Fitting a nanobody to the helical face of a DUF6966 protein

The surface this nanobody covers is built mostly from helices, with a little loop alongside, and it mixes hydrophobic side chains with polar and charged ones. It belongs to a DUF6966 domain-containing protein from Burkholderiales. Every structure and outcome here is computed, not measured, with each effect resting on how a model rates the interface.

The target sequence: MKSTELILQQLITLLEKSEETNWSVSLRSLMLALNQCANDSERNYVRSQLKRIFGGMGSFSDLVLYKNARVLVVENNQLETLRRALYESLK

The starting nanobody: QWQLVESGGGLVQAGGSLRLSCTASGFTVSLPTTGWYRQTAGNEREWVAFIFPGNLKYYADSVKGRFTISRDNAKNTVYLQMNSLKPEDTAVYYCAAFFLDSFHMSWGQGTPVTVSS

A model of the two together, with the target as the first chain:
């Protein structure tokens, strides 16, 4: 499994624990698509689509994790680390 | 307002075929990544297929070779052609549009598919 997919799996696990269903479902689907790419050209295209999640206001970059109306401090520190790693893996 | 409307579900015998349709309103269906998901009672939604704006298509291993996703831009509609249906394909099928750069996910209401043996 390539490094982007490993980072995505950790993100997906974190998001599922934090009940961010829309993001976890979407990222899992994109991770599975990356695993099916037949060549570098397809992989680069799918990676470029995935990089779009770091787009403007309200994007994945702005996501904050909550549970029971409380900010999940440890989980948000983990999210920040994984988000940066994912972005770097997609450049 | 953005909407997705699924249709084409129903009851079919194992080995049969169905075509599901997902018509978008309020946006052009080719702009987001569009896909199909399915859900059985008590389980999470399972990815079935994606079609990207660039027309690349990917499928879950469980449906590869049997299902085909396609897009008709003139009708603003995405299709899922389901062939060689099995009882394990029984689920509610949801169309979804994922706008990656604006954190916007639009879901349809679902169309039930029952495959009897």
């Amino acid at each position: 499994m390539k490094s982007t997919e490993l980072i995505l799996q950790q993100l997906i696990t974190l998001l599922e624990k934090s009940e961010e269903t829309n993001w976890s479902v979407s990222l899992r689907s994109l991770m599975l698509a990356l695993n099916q790419c037949a060549n570098d050209s397809e992989r680069n295209y799918v990676r470029s689509q995935l990089k779009r999640i770091f787009g403007g206001m309200g994007s994945f970059s702005d996501l904050v994790l909550y549970k029971n109306a409380r900010v999940l401090v440890v989980e948000n520190n983990q999210l920040e680390t994984l988000r940066r790693a994912l972005y770097e893996s997609l450049k | 307002q953005w909407q997705l409307v699924e249709s084409g579900g129903g009851l079919v015998q194992a080995g049969g075929s169905l075509r599901l349709s997902c018509t978008a309103s309020g946006f052009t269906v080719s702009l987001p990544t569009t896909g199909w998901y399915r859900q059985t009672a008590g389980n999470e939604r399972e990815w079935v297929a994606f079609i990207f704006p660039g027309n690349l298509k990917y499928y879950a291993d469980s449906v590869k070779g049997r299902f085909t996703i396609s897009r008709d831009n003139a009708k603003n509609t995405v299709y899922l052609q389901m062939n060689s249906l099995k009882p394990e394909d029984t689920a509610v099928y949801y169309c979804a549009a994922f706008f990656l750069d604006s954190f916007h996910m639009s879901w349809g209401q679902g169309t039930p598919v029952t495959v009897s043996s």

Residues are numbered sequentially along each chain, not by an antibody scheme. At the start, the binder's CDR2 loop lays F50, F52 and Y58 across a patch that includes target L30, A33 and V46. In CDR3, binder F98 and F103 meet target W23, while binder L100 and D101 reach target R52. Framework residues add further contacts. Each round makes several swaps in the baseline, the best design so far.

Q: What does P53W+L100V+S102H do in round 1?

A: Predicted binding is far weaker, so the baseline stays. Binder L100 in CDR3 rests against target Q49, R52 and I53, while P53 in CDR2 and S102 in CDR3 only graze the surface. The variant cannot be placed reliably. Valine may be too short, or tryptophan may distort a turn that proline holds.

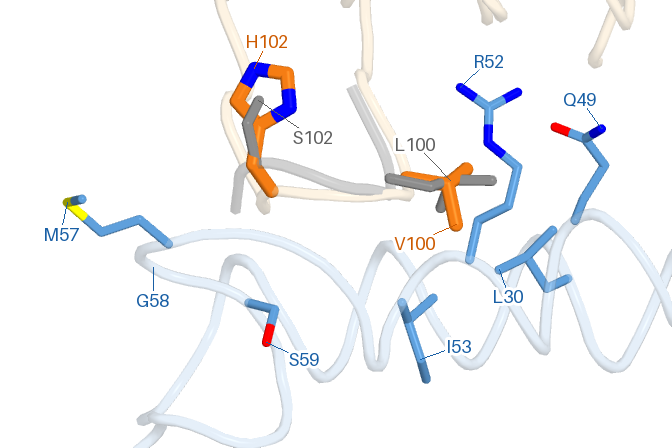
L100V and S102H near target Q49, R52, I53 and G58, with old side chains gray, new ones orange and target residues blue. The close-ups each come from a single predicted structure, whose polar contacts are dashed; the text goes by what most predictions agree on, which may be fewer bonds.

Q: How does Y58F+F98D+F99Y fare in round 2?

A: Predicted binding is about the same, and the swaps are not kept. Without its hydroxyl, binder residue 58 loses a hydrogen bond to target E42 but still covers A33, Q36, C37 and V46. In CDR3, D98 trades aromatic packing for a hydrogen bond to target S26, and Y99 gains a backbone bond with target R52. Gains and losses may cancel.

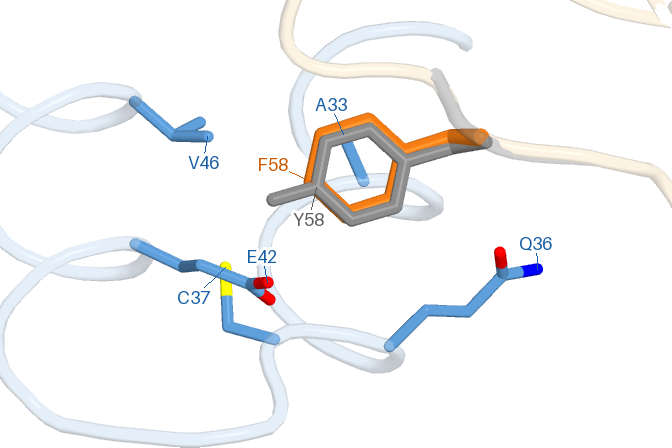
Y58F beside target A33, Q36, C37, E42 and V46.

Q: What comes of G54S+Y58F+L100F+D101G in round 3?

A: Predicted binding holds level, and the baseline stands. Binder S54 in CDR2 adds packing and a hydrogen bond with target Y45. Binder F100 leaves target Q49 and R52 for S26 and L30, and G101 gives up the salt bridge to target R52. That bridge seems either dispensable or offset by the other changes.

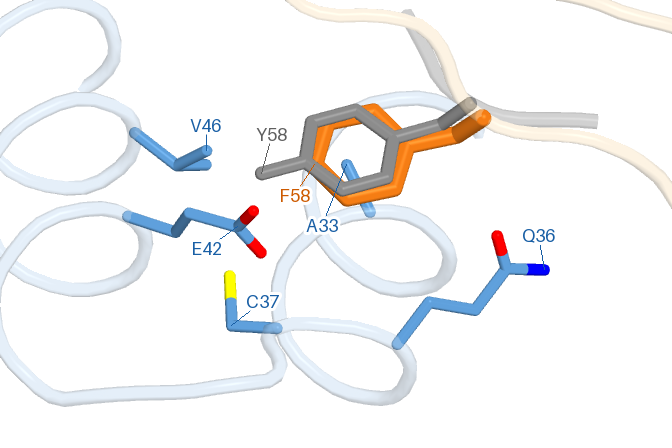
The Y58F swap among target A33, Q36, C37, E42 and V46.

Q: And Y58F+F98I+F103S in round 4?

A: Predicted binding is essentially unchanged, and nothing carries forward. Binder I98 only brushes target S26, where phenylalanine also reaches W23 and L30. Binder S103 stays against target W23 and hydrogen bonds to the G58 backbone. Neither of these CDR3 rings looks essential in this combination.

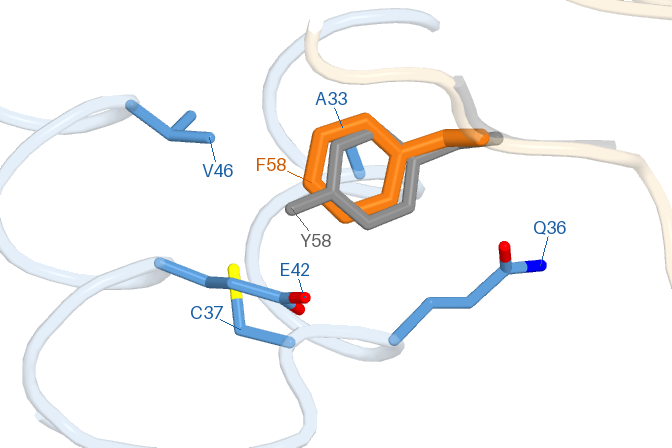
Y58F, with target A33, Q36, E42 and V46 nearby.

Q: Round 5 tries F50R+F98Y+D101I+S102D. What happens?

A: The set is predicted to weaken binding greatly and is dropped. Binder F50 lies on target S29 and L30, and putting a charged arginine there could be costly. The salt-bridging binder D101 goes too. With no trustworthy model of the new complex, the cause stays open.

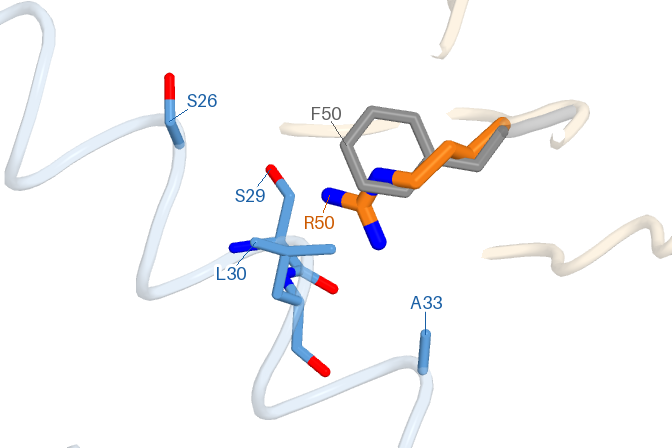
F50R near target S26, S29, L30 and A33, with the variant laid onto the earlier design's pose.

Q: What is the effect of G54N+Y58F+F103G in round 6?

A: Predicted binding is stronger, and this becomes the baseline. Binder N54 keeps the backbone hydrogen bond with target Y45 and adds a side chain that leans on it. Binder F58 again holds its patch without the bond to target E42, while G103 largely lets go of target W23 and S59. Since Y58F appears in three neutral rounds, positions 54 and 103 are plausible sources of the gain, though neither is isolated.

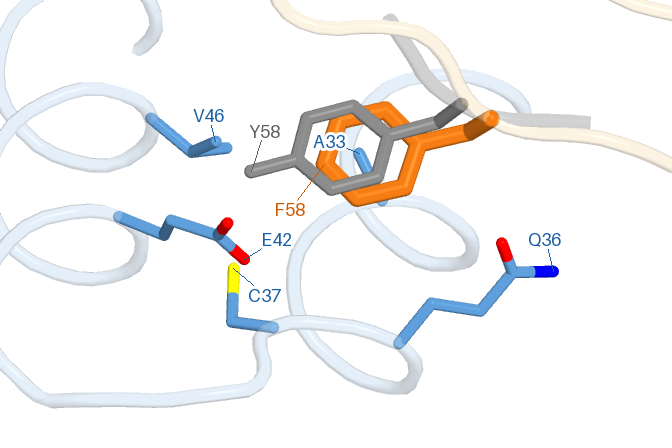
Y58F facing target A33, Q36, C37, E42 and V46.

Q: Where does F50H+F52Y+L100K+S102T lead in round 7?

A: To much weaker predicted binding, so it is discarded. Binder F52 sits among target L30, A33, Y45, V46 and Q49, and binder L100 now shares L30 and Q49 with it. The variant has no dependable placement, but making positions 50, 52 and 100 more polar probably suits this largely hydrophobic area poorly.

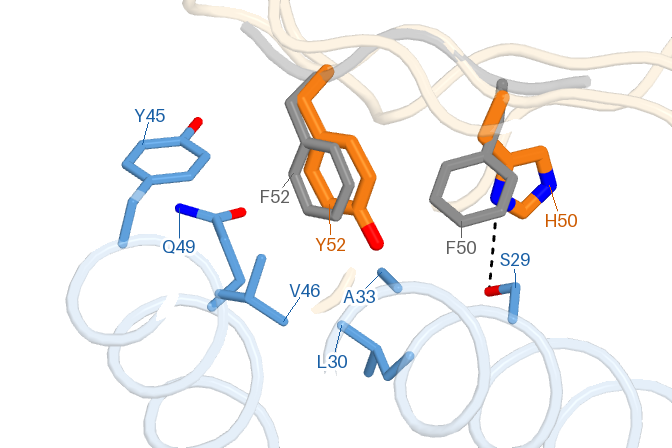
F52Y and F50H near target S29, L30, A33, Y45, V46 and Q49.

Q: What about N54W+F58Y+G103Y in round 8?

A: Predicted binding is far weaker, and the baseline is retained. The swaps restore the hydroxyl at binder position 58 and a ring at 103, both resembling the start. That casts suspicion on the bulky tryptophan replacing binder N54 beside target Y45, although the modelled complex is too uncertain to confirm it.

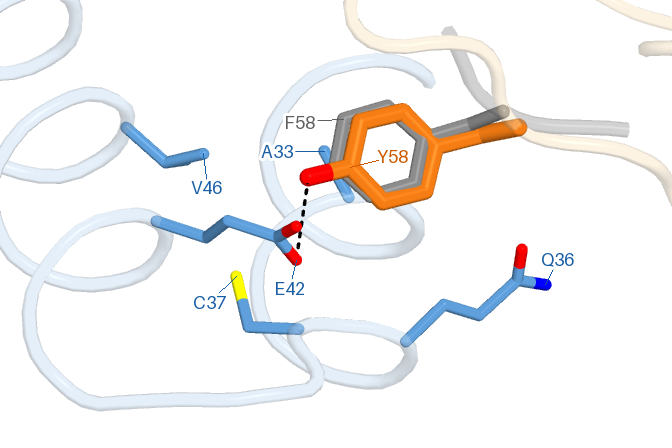
F58Y beside target A33, Q36, C37, E42 and V46.

Q: How does round 9 go, with P53V+N54W+M105Q?

A: These swaps are predicted to weaken binding sharply and are set aside. Binder M105 in CDR3 touches target N22 and V25, and glutamine is a more polar partner for that valine. The new contacts cannot be read reliably, but losing binder P53 and adding W54 each repeat a feature of an earlier large drop.

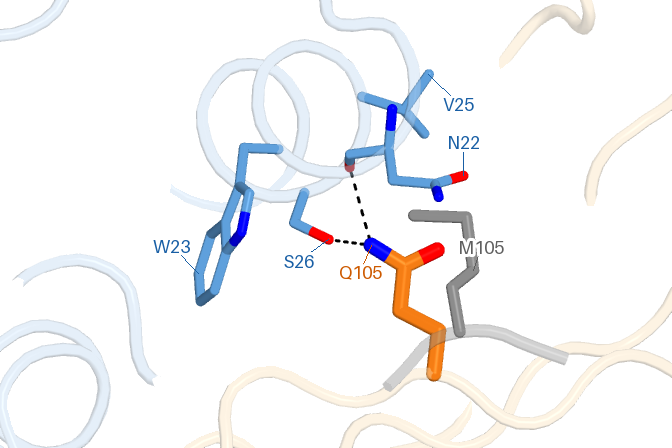
M105Q near target N22, W23, V25 and S26.

Q: What does L31D+D101G+M105V bring in round 10?

A: Predicted binding is stronger, and all three swaps join the baseline. Binder G101 loses the salt bridge and only skims target W23, R52, G58 and S59. In CDR1, D31 comes lightly against target R52, where leucine has no steady contact. Binder V105 keeps target N22 but loses V25. The contacts do not explain the gain well; perhaps glycine eases the loop while D31 supplies a nearby negative charge.

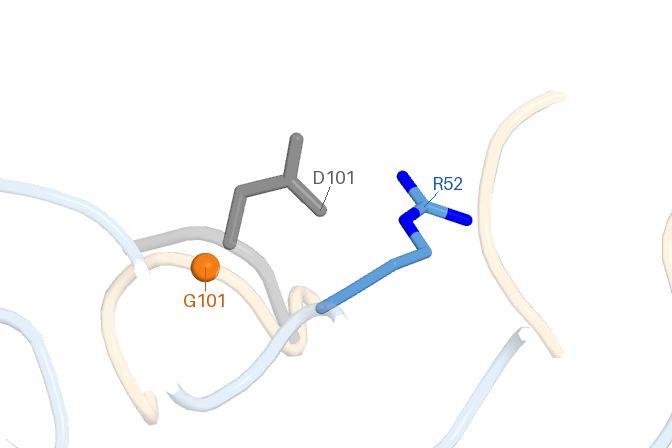
D101G beside target R52.

Q: Round 11 makes P53L+L100F+V105L. How does it compare?

A: Predicted binding is much weaker, so none of it stays. Yet binder F100 adds target I53 to L30 and Q49, and binder L105 regains target V25. Binder L53 loses proline's faint contact with target Q49. Extra contacts guarantee nothing, and a disturbed CDR2 turn may outweigh them.

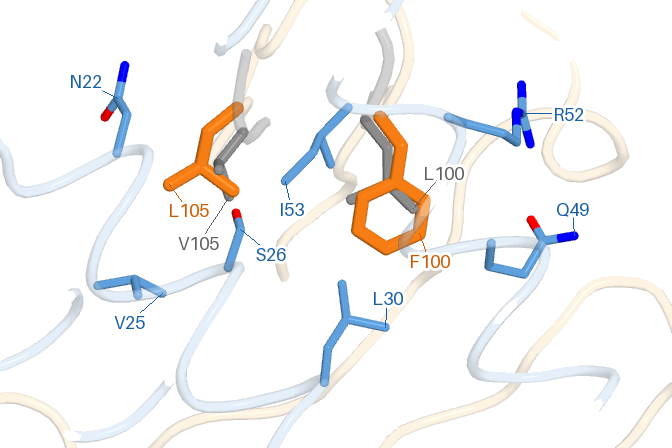
L100F and V105L near target N22, V25, L30, Q49 and I53.

Q: What follows from T33V+F99N+S102N in round 12?

A: The trio is predicted to strengthen binding and is adopted. Contacts at these sites offer no explanation. Before and after, binder residue 33 in CDR1 grazes target Q49, residue 102 grazes target W23 and G58, and residue 99 has no lasting contact. An effect on the binder's own loop shapes is possible.

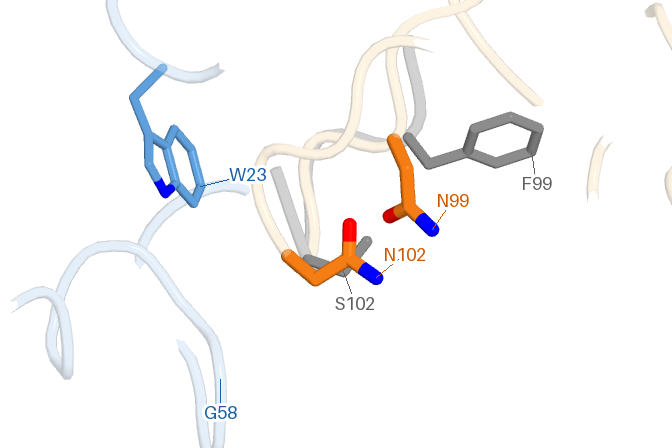
S102N and F99N, with target W23 and G58.

Q: How does P53N+N54E+Y59H perform in round 13?

A: Predicted binding is far weaker, leaving the baseline in place. Binder H59 in CDR2 preserves the backbone hydrogen bond with target Q36, but E54 loses both the bond and the packing with target Y45. Binder N53 retains only a light touch on that tyrosine. Removing proline, adding charge, or both may unseat this turn.

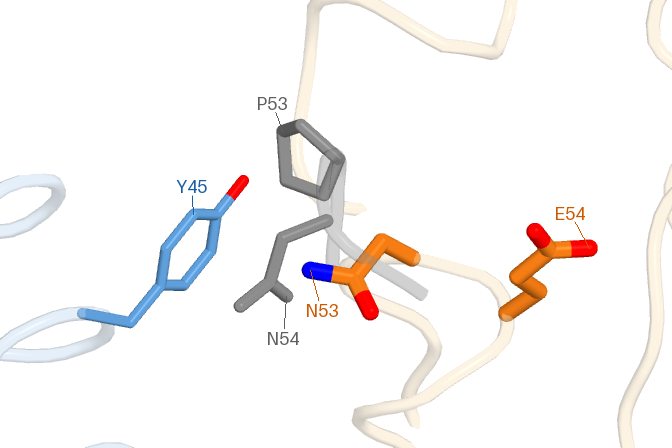
P53N and N54E near target Y45, with the old binder laid onto the new pose.

Q: And F58Y+F98H+G101D+G103T in round 14?

A: The combination is predicted to weaken binding heavily and is rejected. Binder Y58 recovers its hydrogen bond to target E42 but loses C37 and V46. Binder D101 remakes the salt bridge to target R52, H98 bonds to target S29, and T103 makes a backbone bond with target N22. Polar groups must shed water to pair up, and these bonds may not repay that cost or the lost packing.

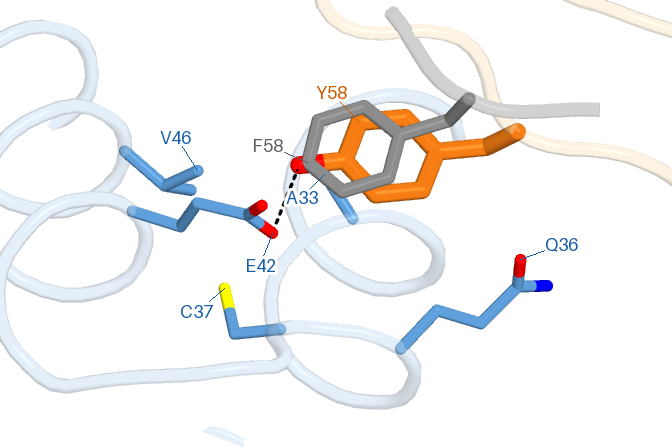
The F58Y swap among target A33, Q36, C37, E42 and V46.

Q: What happens with V33Q+P53F+F58M in round 15?

A: Predicted binding is much weaker, and the baseline holds. Binder Q33 gains a hydrogen bond to target Q49, but F53 loses proline's light contacts with target Q49 and R52, and M58 no longer reaches target V46. Flexible methionine may fill the patch less well than a flat ring, and the missing proline is again a suspect.

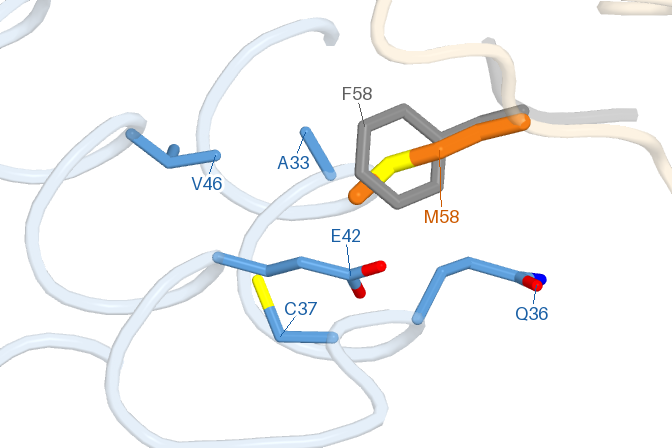
F58M near target A33, Q36, C37, E42 and V46.

Q: Round 16 introduces P32D+T34L+N55G+K57A. What is the result?

A: Predicted binding is stronger, making this the baseline. None of these CDR1 and CDR2 positions steadily touches the target, before or after, so the effect is probably indirect. Elsewhere, binder D31 gains a backbone hydrogen bond with target R52, N54 another bond to target Y45, and F50 contact with target L32. Some contacts fade, including the bond from binder Y37 to target S29.

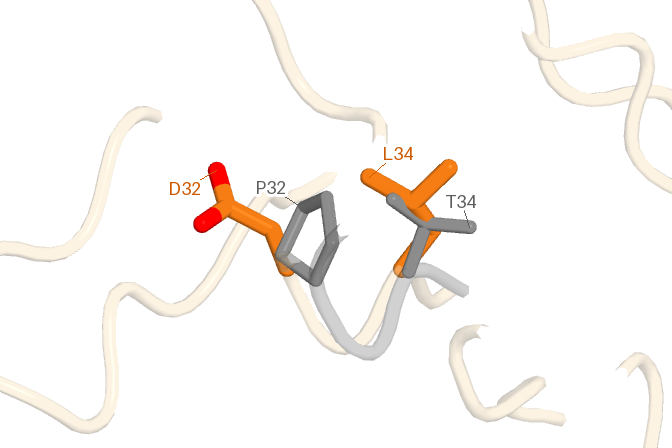
P32D and T34L, with no target residue close enough to draw.

Q: What does F50Y+L56H+V105I do in round 17?

A: It is predicted to weaken binding and is not kept. Binder H56 in CDR2 adds a hydrogen bond to target E42, and I105 reaches target V25. However, binder Y50 loses target L32 and A33, and N54 loses its extra bond to target Y45. The added hydroxyl may fit poorly beside leucine and alanine.

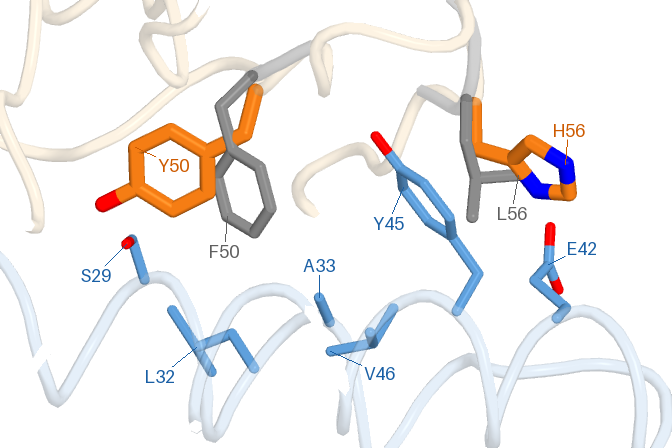
F50Y and L56H near target S29, L32, A33, E42 and Y45.

Q: How about D31T+F98I+G101A in round 18?

A: Predicted binding stays about where it is, as does the baseline. Binder T31 keeps the backbone bond with target R52, suggesting that a negative charge is unnecessary here. Binder I98 holds target V25 and exchanges S29 for S26, while A101 makes the same glancing contacts as glycine.

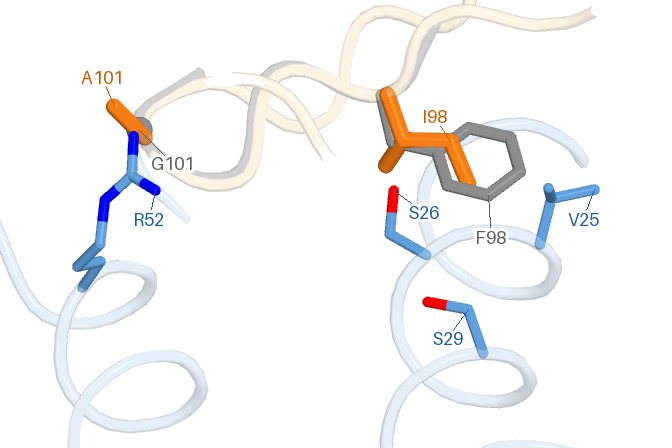
F98I and G101A beside target V25, S26, S29 and R52.

Q: What comes of D31N+F50V+Y59R+L100F in round 19?

A: Predicted binding is weaker, so the swaps are left behind. The backbone bonds at binder positions 31 and 59 survive. Binder V50 merely brushes target S29, giving up L32 and A33, and F100 trades target Q49 for S26 and I53. Valine's short reach is a likely contributor, though it is not tested alone.

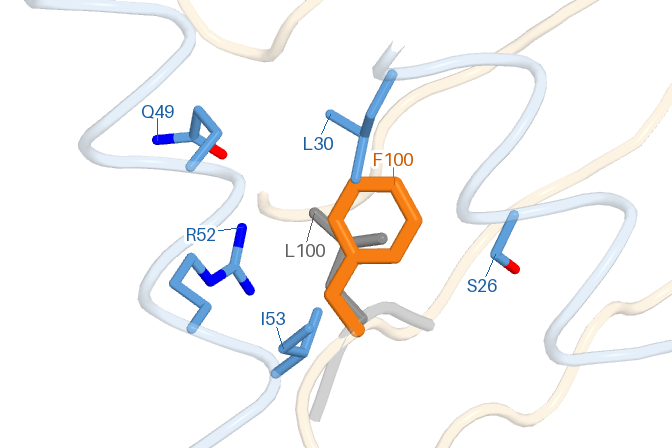
L100F near target S26, L30, Q49, R52 and I53.

The best design overall is the round 16 baseline, which also carries the swaps from rounds 6, 10 and 12. Its predicted binding is far stronger than the starting nanobody's, and its interface is modelled with confidence.

The final sequence: QWQLVESGGGLVQAGGSLRLSCTASGFTVSDDVLGWYRQTAGNEREWVAFIFPNGLAFYADSVKGRFTISRDNAKNTVYLQMNSLKPEDTAVYYCAAFNLGNGHVSWGQGTPVTVSS

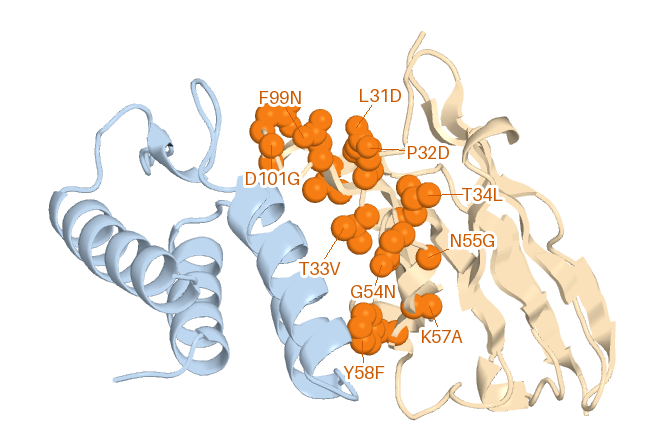
The whole final complex, with the target pale blue, the binder pale orange and side chains that differ from the start as orange spheres.

Against this target, the predictions favor a hydrophobic, aromatic CDR2. Binder F50 covers target S29, L32 and A33; F52 sits among target L30, A33, Y45, V46 and Q49; and F58 covers target A33, Q36, C37 and V46. Between them, the favored turn has P53 against target Q49 and N54 bonded to target Y45. Binder positions 31 and 59 make backbone bonds with target R52 and Q36 that survive side-chain changes.

In CDR3, the predictions favor leucine at 100 against target L30 and Q49, phenylalanine or isoleucine at 98 against target V25, valine at 105 against target N22, and small residues at 101 and 103. Loop positions away from the interface also deserve attention.

Because swaps always come in groups, the cautions are inferences. Every set that replaces binder P53 or F50 is predicted to weaken binding, as is every set with tryptophan or glutamate at 54. The predictions also argue against giving up hydrophobic packing for an extra hydrogen bond or salt bridge.